User: A glutamate on a target loop sits between two binder arginines in this complex. The target is a polymer-forming cytoskeletal protein from Alphaproteobacteria.

Target sequence: MEGTLESKDGQVIVAGTFKGNVIAKSLIIEQTSLFSGKINAEHVRIEGKADADITADHLEVSNTGSIDGKLKTNSLSVDSGAQISGNVSRIG

Starting minibinder: NPALEGYPIEVIPEEPDPEAPKIAELVRRRIVKLPPGLTKRELFKKVRRIVEEVLAEFGFELTEIVGVFDKNGTLIRIIIPARRIPN

Computed backbone of the complex, before any changes:
Amino acid sequence: MEGTLESKDGQVIVAGTFKGNVIAKSLIIEQTSLFSGKINAEHVRIEGKADADITADHLEVSNTGSIDGKLKTNSLSVDSGAQISGNVSRIG
Amino acid sequence: NPALEGYPIEVIPEEPDPEAPKIAELVRRRIVKLPPGLTKRELFKKVRRIVEEVLAEFGFELTEIVGVFDKNGTLIRIIIPARRIPN
């Protein structure tokens, strides 16, 4: 799937290989997923692999999660074993 | 789970395919039979398994699945991009 998925009041769960942009209130990238593109949400949980620019008020990376890209967040929670590569900064 | 009846199930093949409506209908019929009381994560995983099984019956592979839940936690949209397996 390629394009923009917008659900500003919704919770979105993605599994599989997704390429595109997501705008949501809450987004979960499941453990088996490969995500590439851009994410803008209030809450993001990464359990799979993301090659993405992420803007989120709250970003959570699980022990199975891996992120490579630019991360802008006001709250970052990283479980033991998570992998983060790239730039991390605060929103604003 | 009769609360899931009537919500859109979008099967989006890479090329137009006359069986896409049949796939969506079979997926819906099986999803409605899921028990109530599942968490969003549990429901999504069971839906994914059903979709994989139905797609395989029609010669498609599941490349991704997206579930959209409303503010009350009700699954209101399922998006299934699908690719026909060559042969």

How do they fit together?

Model: All structures here are computed, and each effect reflects a model's rating of the interface, with nothing measured. That glutamate, target E30, forms salt bridges with R41 and R48 on the binder's second helix, while binder F44 rests against target I13, A15 and E30. Binder residues 63 to 69, mostly its third strand, pair through backbone hydrogen bonds with target Q11, I13, A15 and T17.

User: What does the first step, F44N with E64K, do to the binder?

Model: It underperforms the start by a wide margin in silico. The helix loses its aromatic ring, and the strand reverses a charge beside target M1 and F18. No reliable pose emerges, so either edit could be responsible.

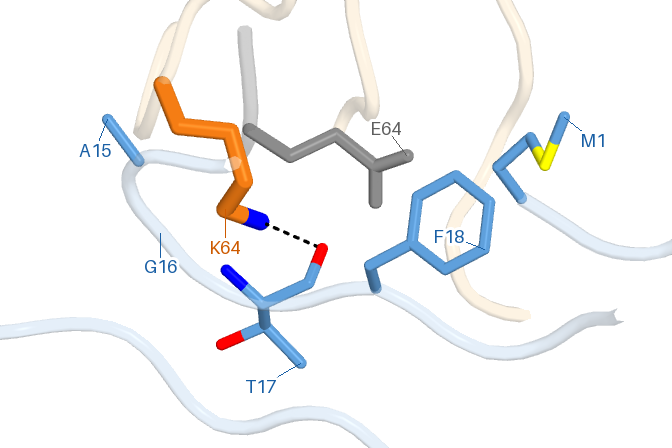
E64K near target M1, T17 and F18, with the old side chain gray, the new one orange and target residues blue. Only one of the repeated predictions is pictured each time, with dashes for its possible hydrogen bonds; the text counts only contacts that most of the models share.

User: And K45R with T63I?

Model: Predicted affinity increases sharply, making this the best design so far. On the binder's second helix, K45 only grazes target E30, whereas arginine forms a salt bridge, replacing that of binder R48. Loop residue 63 keeps its backbone bond to target T17.

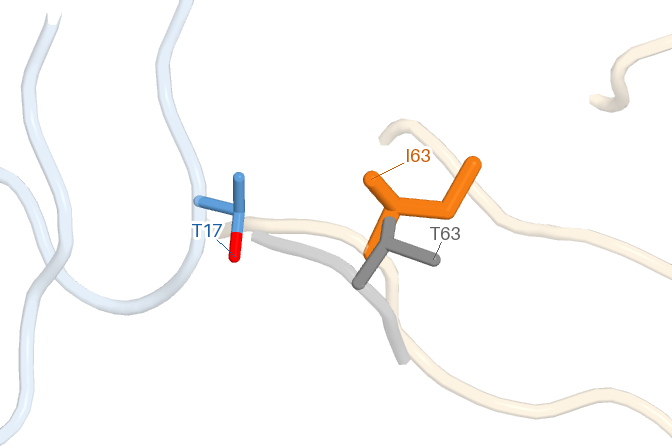
T63I beside target T17.

User: What about adding K40P and E64D?

Model: The pair outperforms the best design so far in silico and is carried forward. Helix position 40 gives up its hydrogen bond to target Q11, and the shorter acid at 64 bonds to the backbone of target M1 instead of F18. These contacts do not clearly explain the gain.

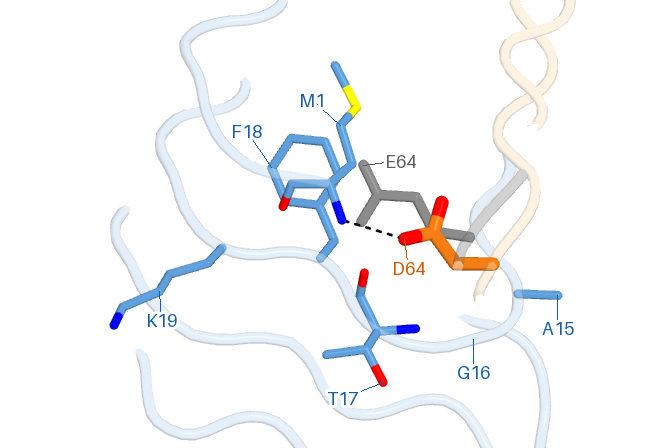
E64D with target M1, G16, T17 and F18.

User: How do F44L and K71R fare?

Model: Predicted affinity decreases steeply, so neither stays. Phenylalanine spans target I13, V14, A15 and E30, but leucine reaches only I13. Loop position 71 brushes target D9 either way, making the lost ring the likelier cause.

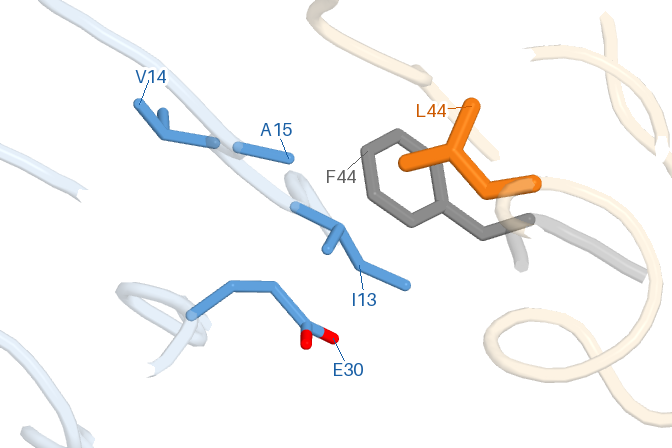
F44L against target I13, V14, A15 and E30.

User: What does R77A do alone?

Model: It underperforms badly in silico. This fourth-strand arginine merely skims target L5, and alanine makes no lasting contact. Binder I65 also stops packing against target A15, so the arginine may support the interface indirectly.

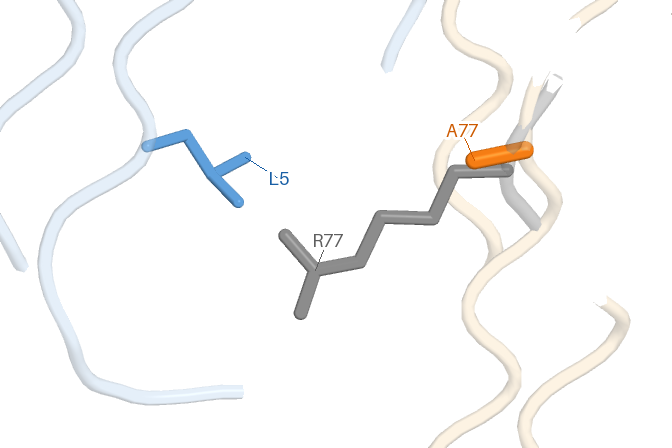
R77A near target L5.

User: And L26E?

Model: Predicted affinity is essentially unchanged, and leucine stays. Neither side chain at this first-helix position engages the target.

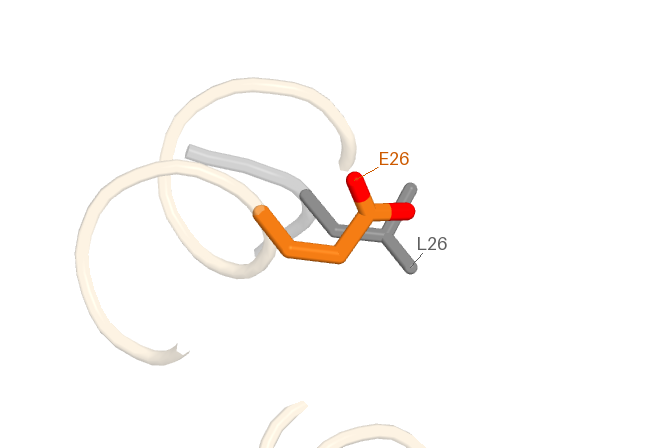
L26E, with no target residue close enough to draw.

User: What happens with R41K and I65W?

Model: They bring a large decrease in predicted affinity, and the binder cannot be placed with confidence. Beforehand, R41 bridges to target E30 and E47, and strand residue I65 lies against target A15. Lysine may fall short of those acids, or tryptophan may crowd the strand pairing.

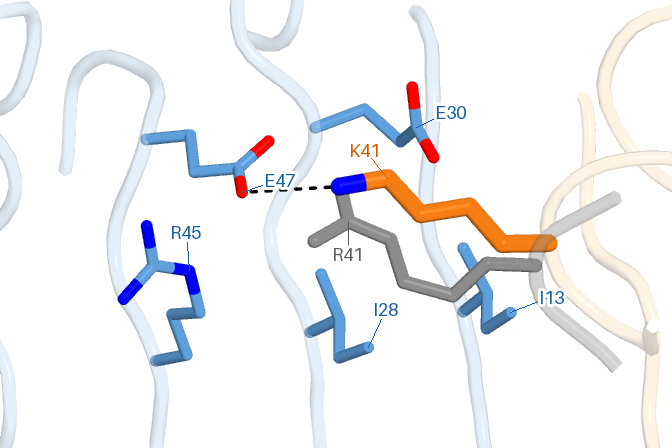
R41K among target I28, E30, R45 and E47.

User: How about F69L?

Model: In silico it strongly underperforms. F69, on the third strand, bonds to the backbone of target Q11 and covers target I13. Leucine may cover I13 less well, but there is no dependable pose to confirm that.

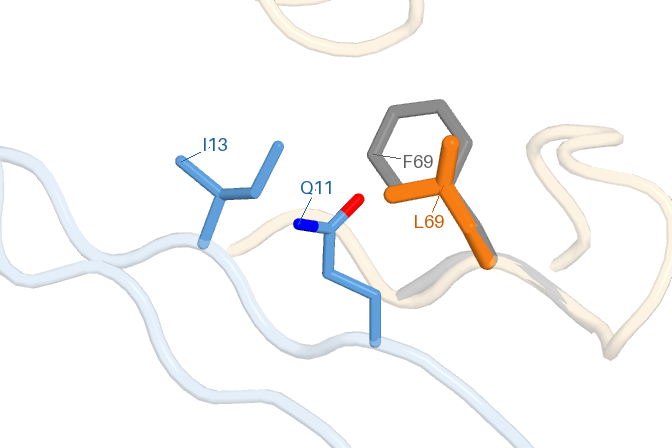
F69L beside target Q11 and I13.

User: Suppose the step is R41F with P81I?

Model: Predicted affinity decreases. Phenylalanine still meets target I28 but cannot form salt bridges with E30 and E47, and binder R45 cedes its own bridge to R48. Fourth-strand position 81 also loses target M1, so both edits may contribute.

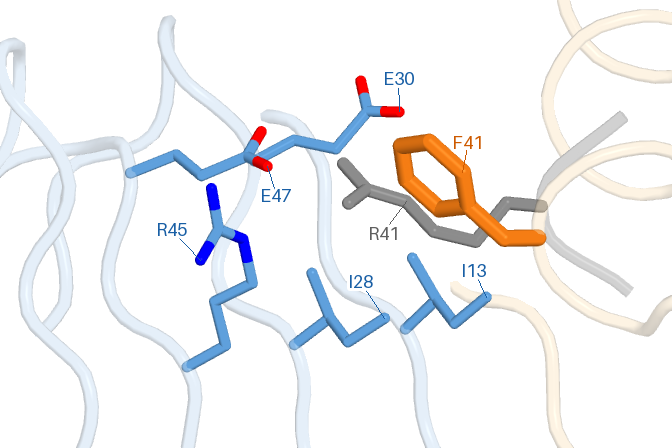
R41F with target I28, E30, R45 and E47.

User: What of I63D with V66T?

Model: This variant underperforms heavily in silico. Strand residue V66 nestles against target V14 and F18, which the similarly sized but polar threonine only brushes. That suggests a preference for a nonpolar side chain, although the new loop charge at 63 could also matter.

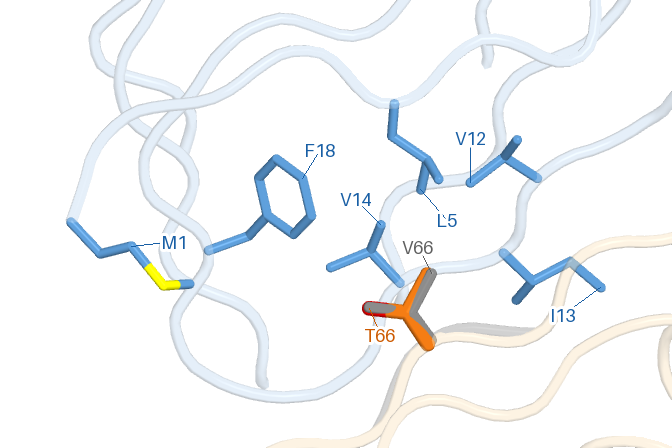
V66T near target L5, V12, V14 and F18.

User: And D70L with R77V?

Model: Predicted affinity decreases greatly, leaving no trustworthy pose. Loop residue D70 has no stable target contact and R77 hardly reaches target L5, so direct contacts do not account for it.

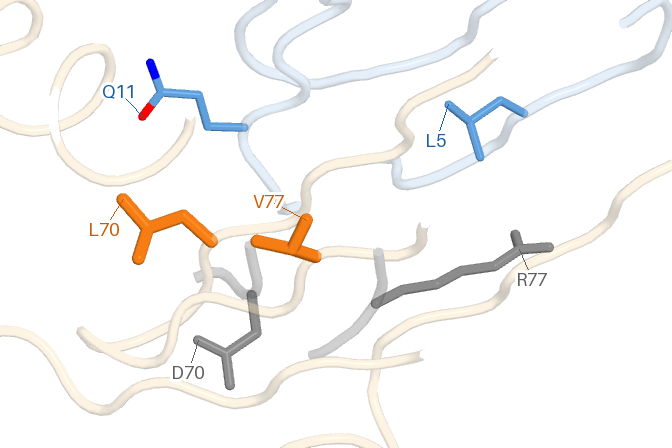
D70L and R77V with target L5 and Q11.

User: What do F44Y and G67I do together?

Model: They underperform by a long way in silico. Tyrosine keeps most of the ring's contacts, though not target V14, and strand position 67 keeps its backbone bond to target I13. However, binder R41 and R45 both lose their bridges to target E30, perhaps because the added bulk shifts the helix.

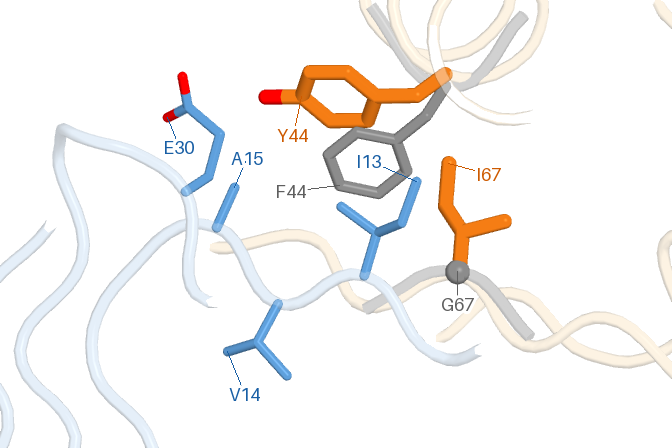
F44Y and G67I beside target I13, V14, A15 and E30.

User: What if the binder goes back to lysine with R45K?

Model: Predicted affinity decreases, so arginine stays. Lysine scarcely reaches target E30, and binder R48 takes over the bridge. This isolates a benefit of arginine at 45, plausibly from its longer reach and broad charged group.

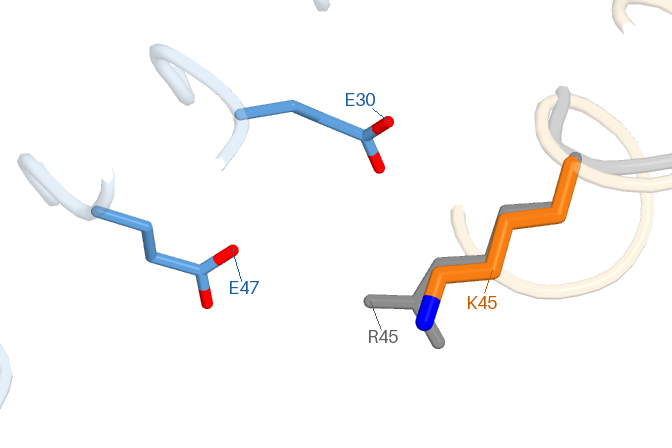
Binder R45K near target E30 and E47.

User: How does Y7V do?

Model: It outperforms the best design so far in silico and is kept. Neither residue at this loop position makes steady contact with the target, so the interface offers no explanation.

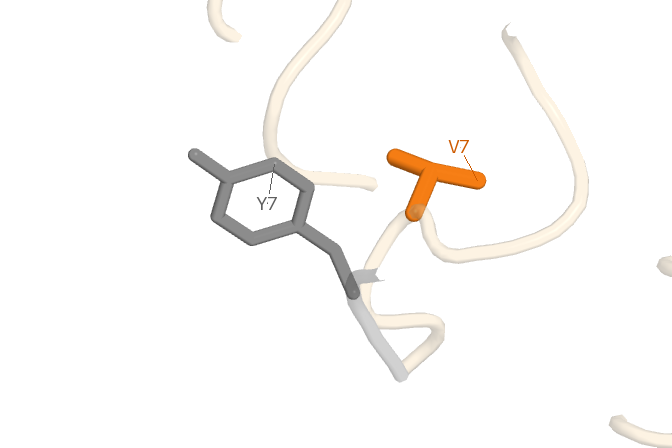
Y7V, with no target residue near enough to show.

User: And R41M with D64P?

Model: Together they decrease predicted affinity. Methionine lies against target I13 and I28, but the salt bridges from binder positions 41 and 45 disappear. Proline touches target T17 and F18 while losing the hydrogen bond to M1. The lost charge is a plausible cause, though proline may also strain the strand.

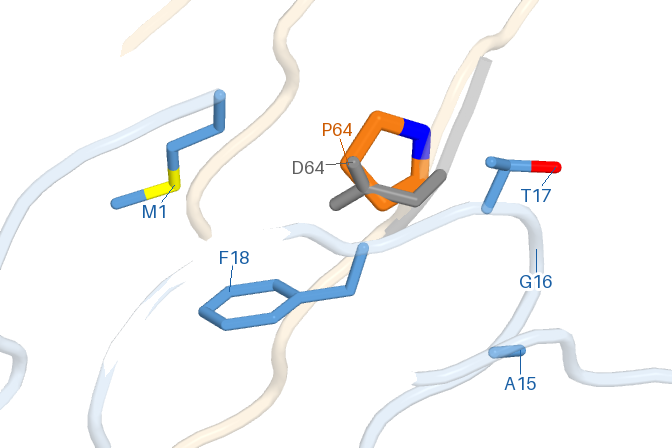
D64P near target M1, T17 and F18.

User: What comes of F69T with I79L?

Model: The design underperforms in silico. Threonine hydrogen-bonds to the backbone of target Q11 but no longer covers I13, and binder F44 loses target V14. Fourth-strand position 79 retains target M1, which points tentatively to the missing ring at 69.

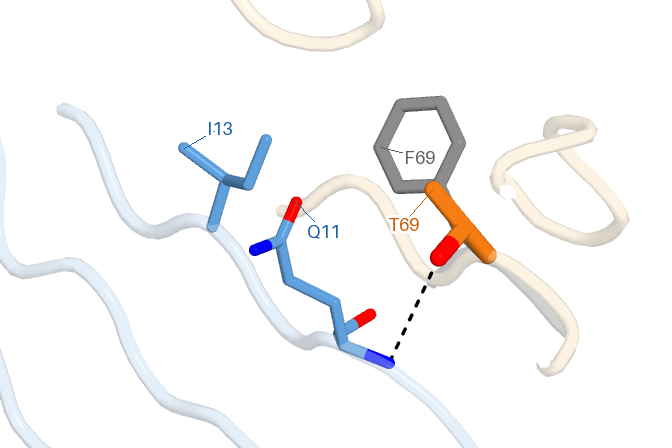
F69T beside target Q11 and I13.

User: What about F44Y paired with G67Q?

Model: Predicted affinity decreases drastically, and no convincing pose is found. F44 and G67 both meet target I13, so enlarging them may overfill a shared space. Neither edit is tested alone.

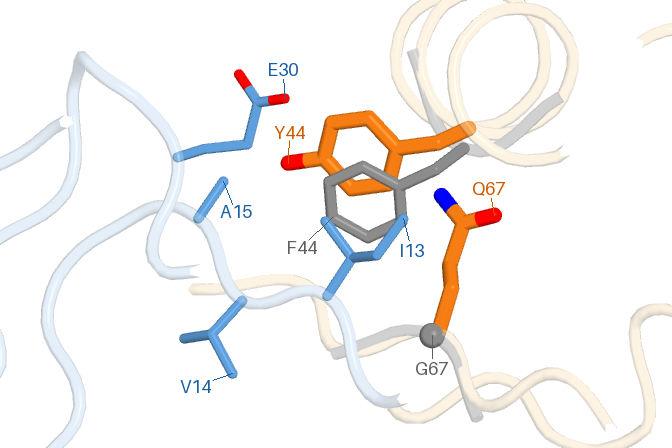
F44Y and G67Q with target I13, V14, A15 and E30.

User: And D64A?

Model: Predicted affinity increases, and the edit is kept. Alanine gives up the hydrogen bond to target M1 and packs only against F18, while binder I63 gains packing with target T17. A small neutral side chain may avoid the cost of partly burying an acid.

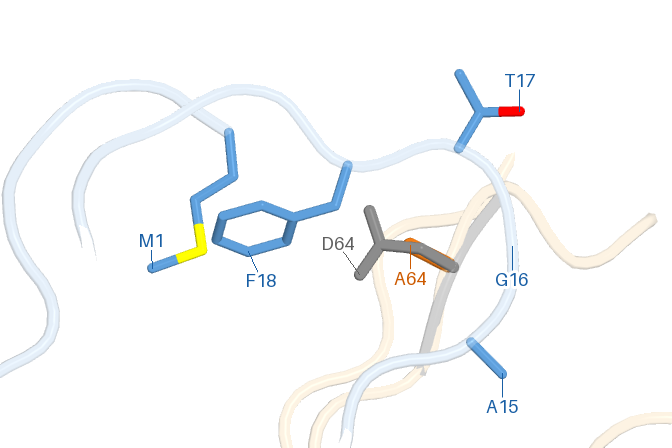
D64A beside target M1, G16, T17 and F18.

User: Which design is best overall, and what does this target want?

Model: The best carries Y7V, K40P, K45R, T63I and E64A, and it far outperforms the start in silico.

Final sequence: NPALEGVPIEVIPEEPDPEAPKIAELVRRRIVKLPPGLTPRELFRKVRRIVEEVLAEFGFELIAIVGVFDKNGTLIRIIIPARRIPN

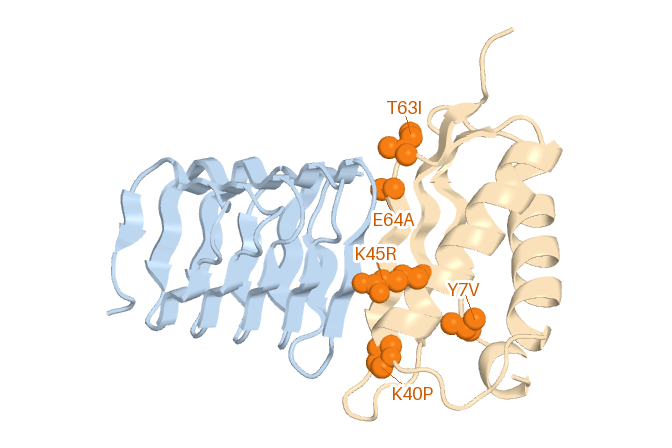
The final complex, with the target pale blue, the binder pale orange and side chains that differ from the start as orange spheres.

The predictions favor a binder strand that pairs with the target backbone from Q11 to T17 and carries nonpolar side chains. Binder I65 meets target A15, V66 meets target V14 and F18, V68 meets target L5 and V12, and F69 covers target I13. At binder position 64, alanine is preferred to aspartate.

On the helix, they favor phenylalanine at 44 over target I13 to A15, with arginine at 41 for target E30 and E47 and another at 45 for E30.

They disfavor leucine at binder position 69, lysine at 45 and alanine at 77, even though R77 has little direct contact. Paired edits also suggest, less firmly, avoiding replacements for R41 or F44, a polar residue at 66, and added bulk at G67.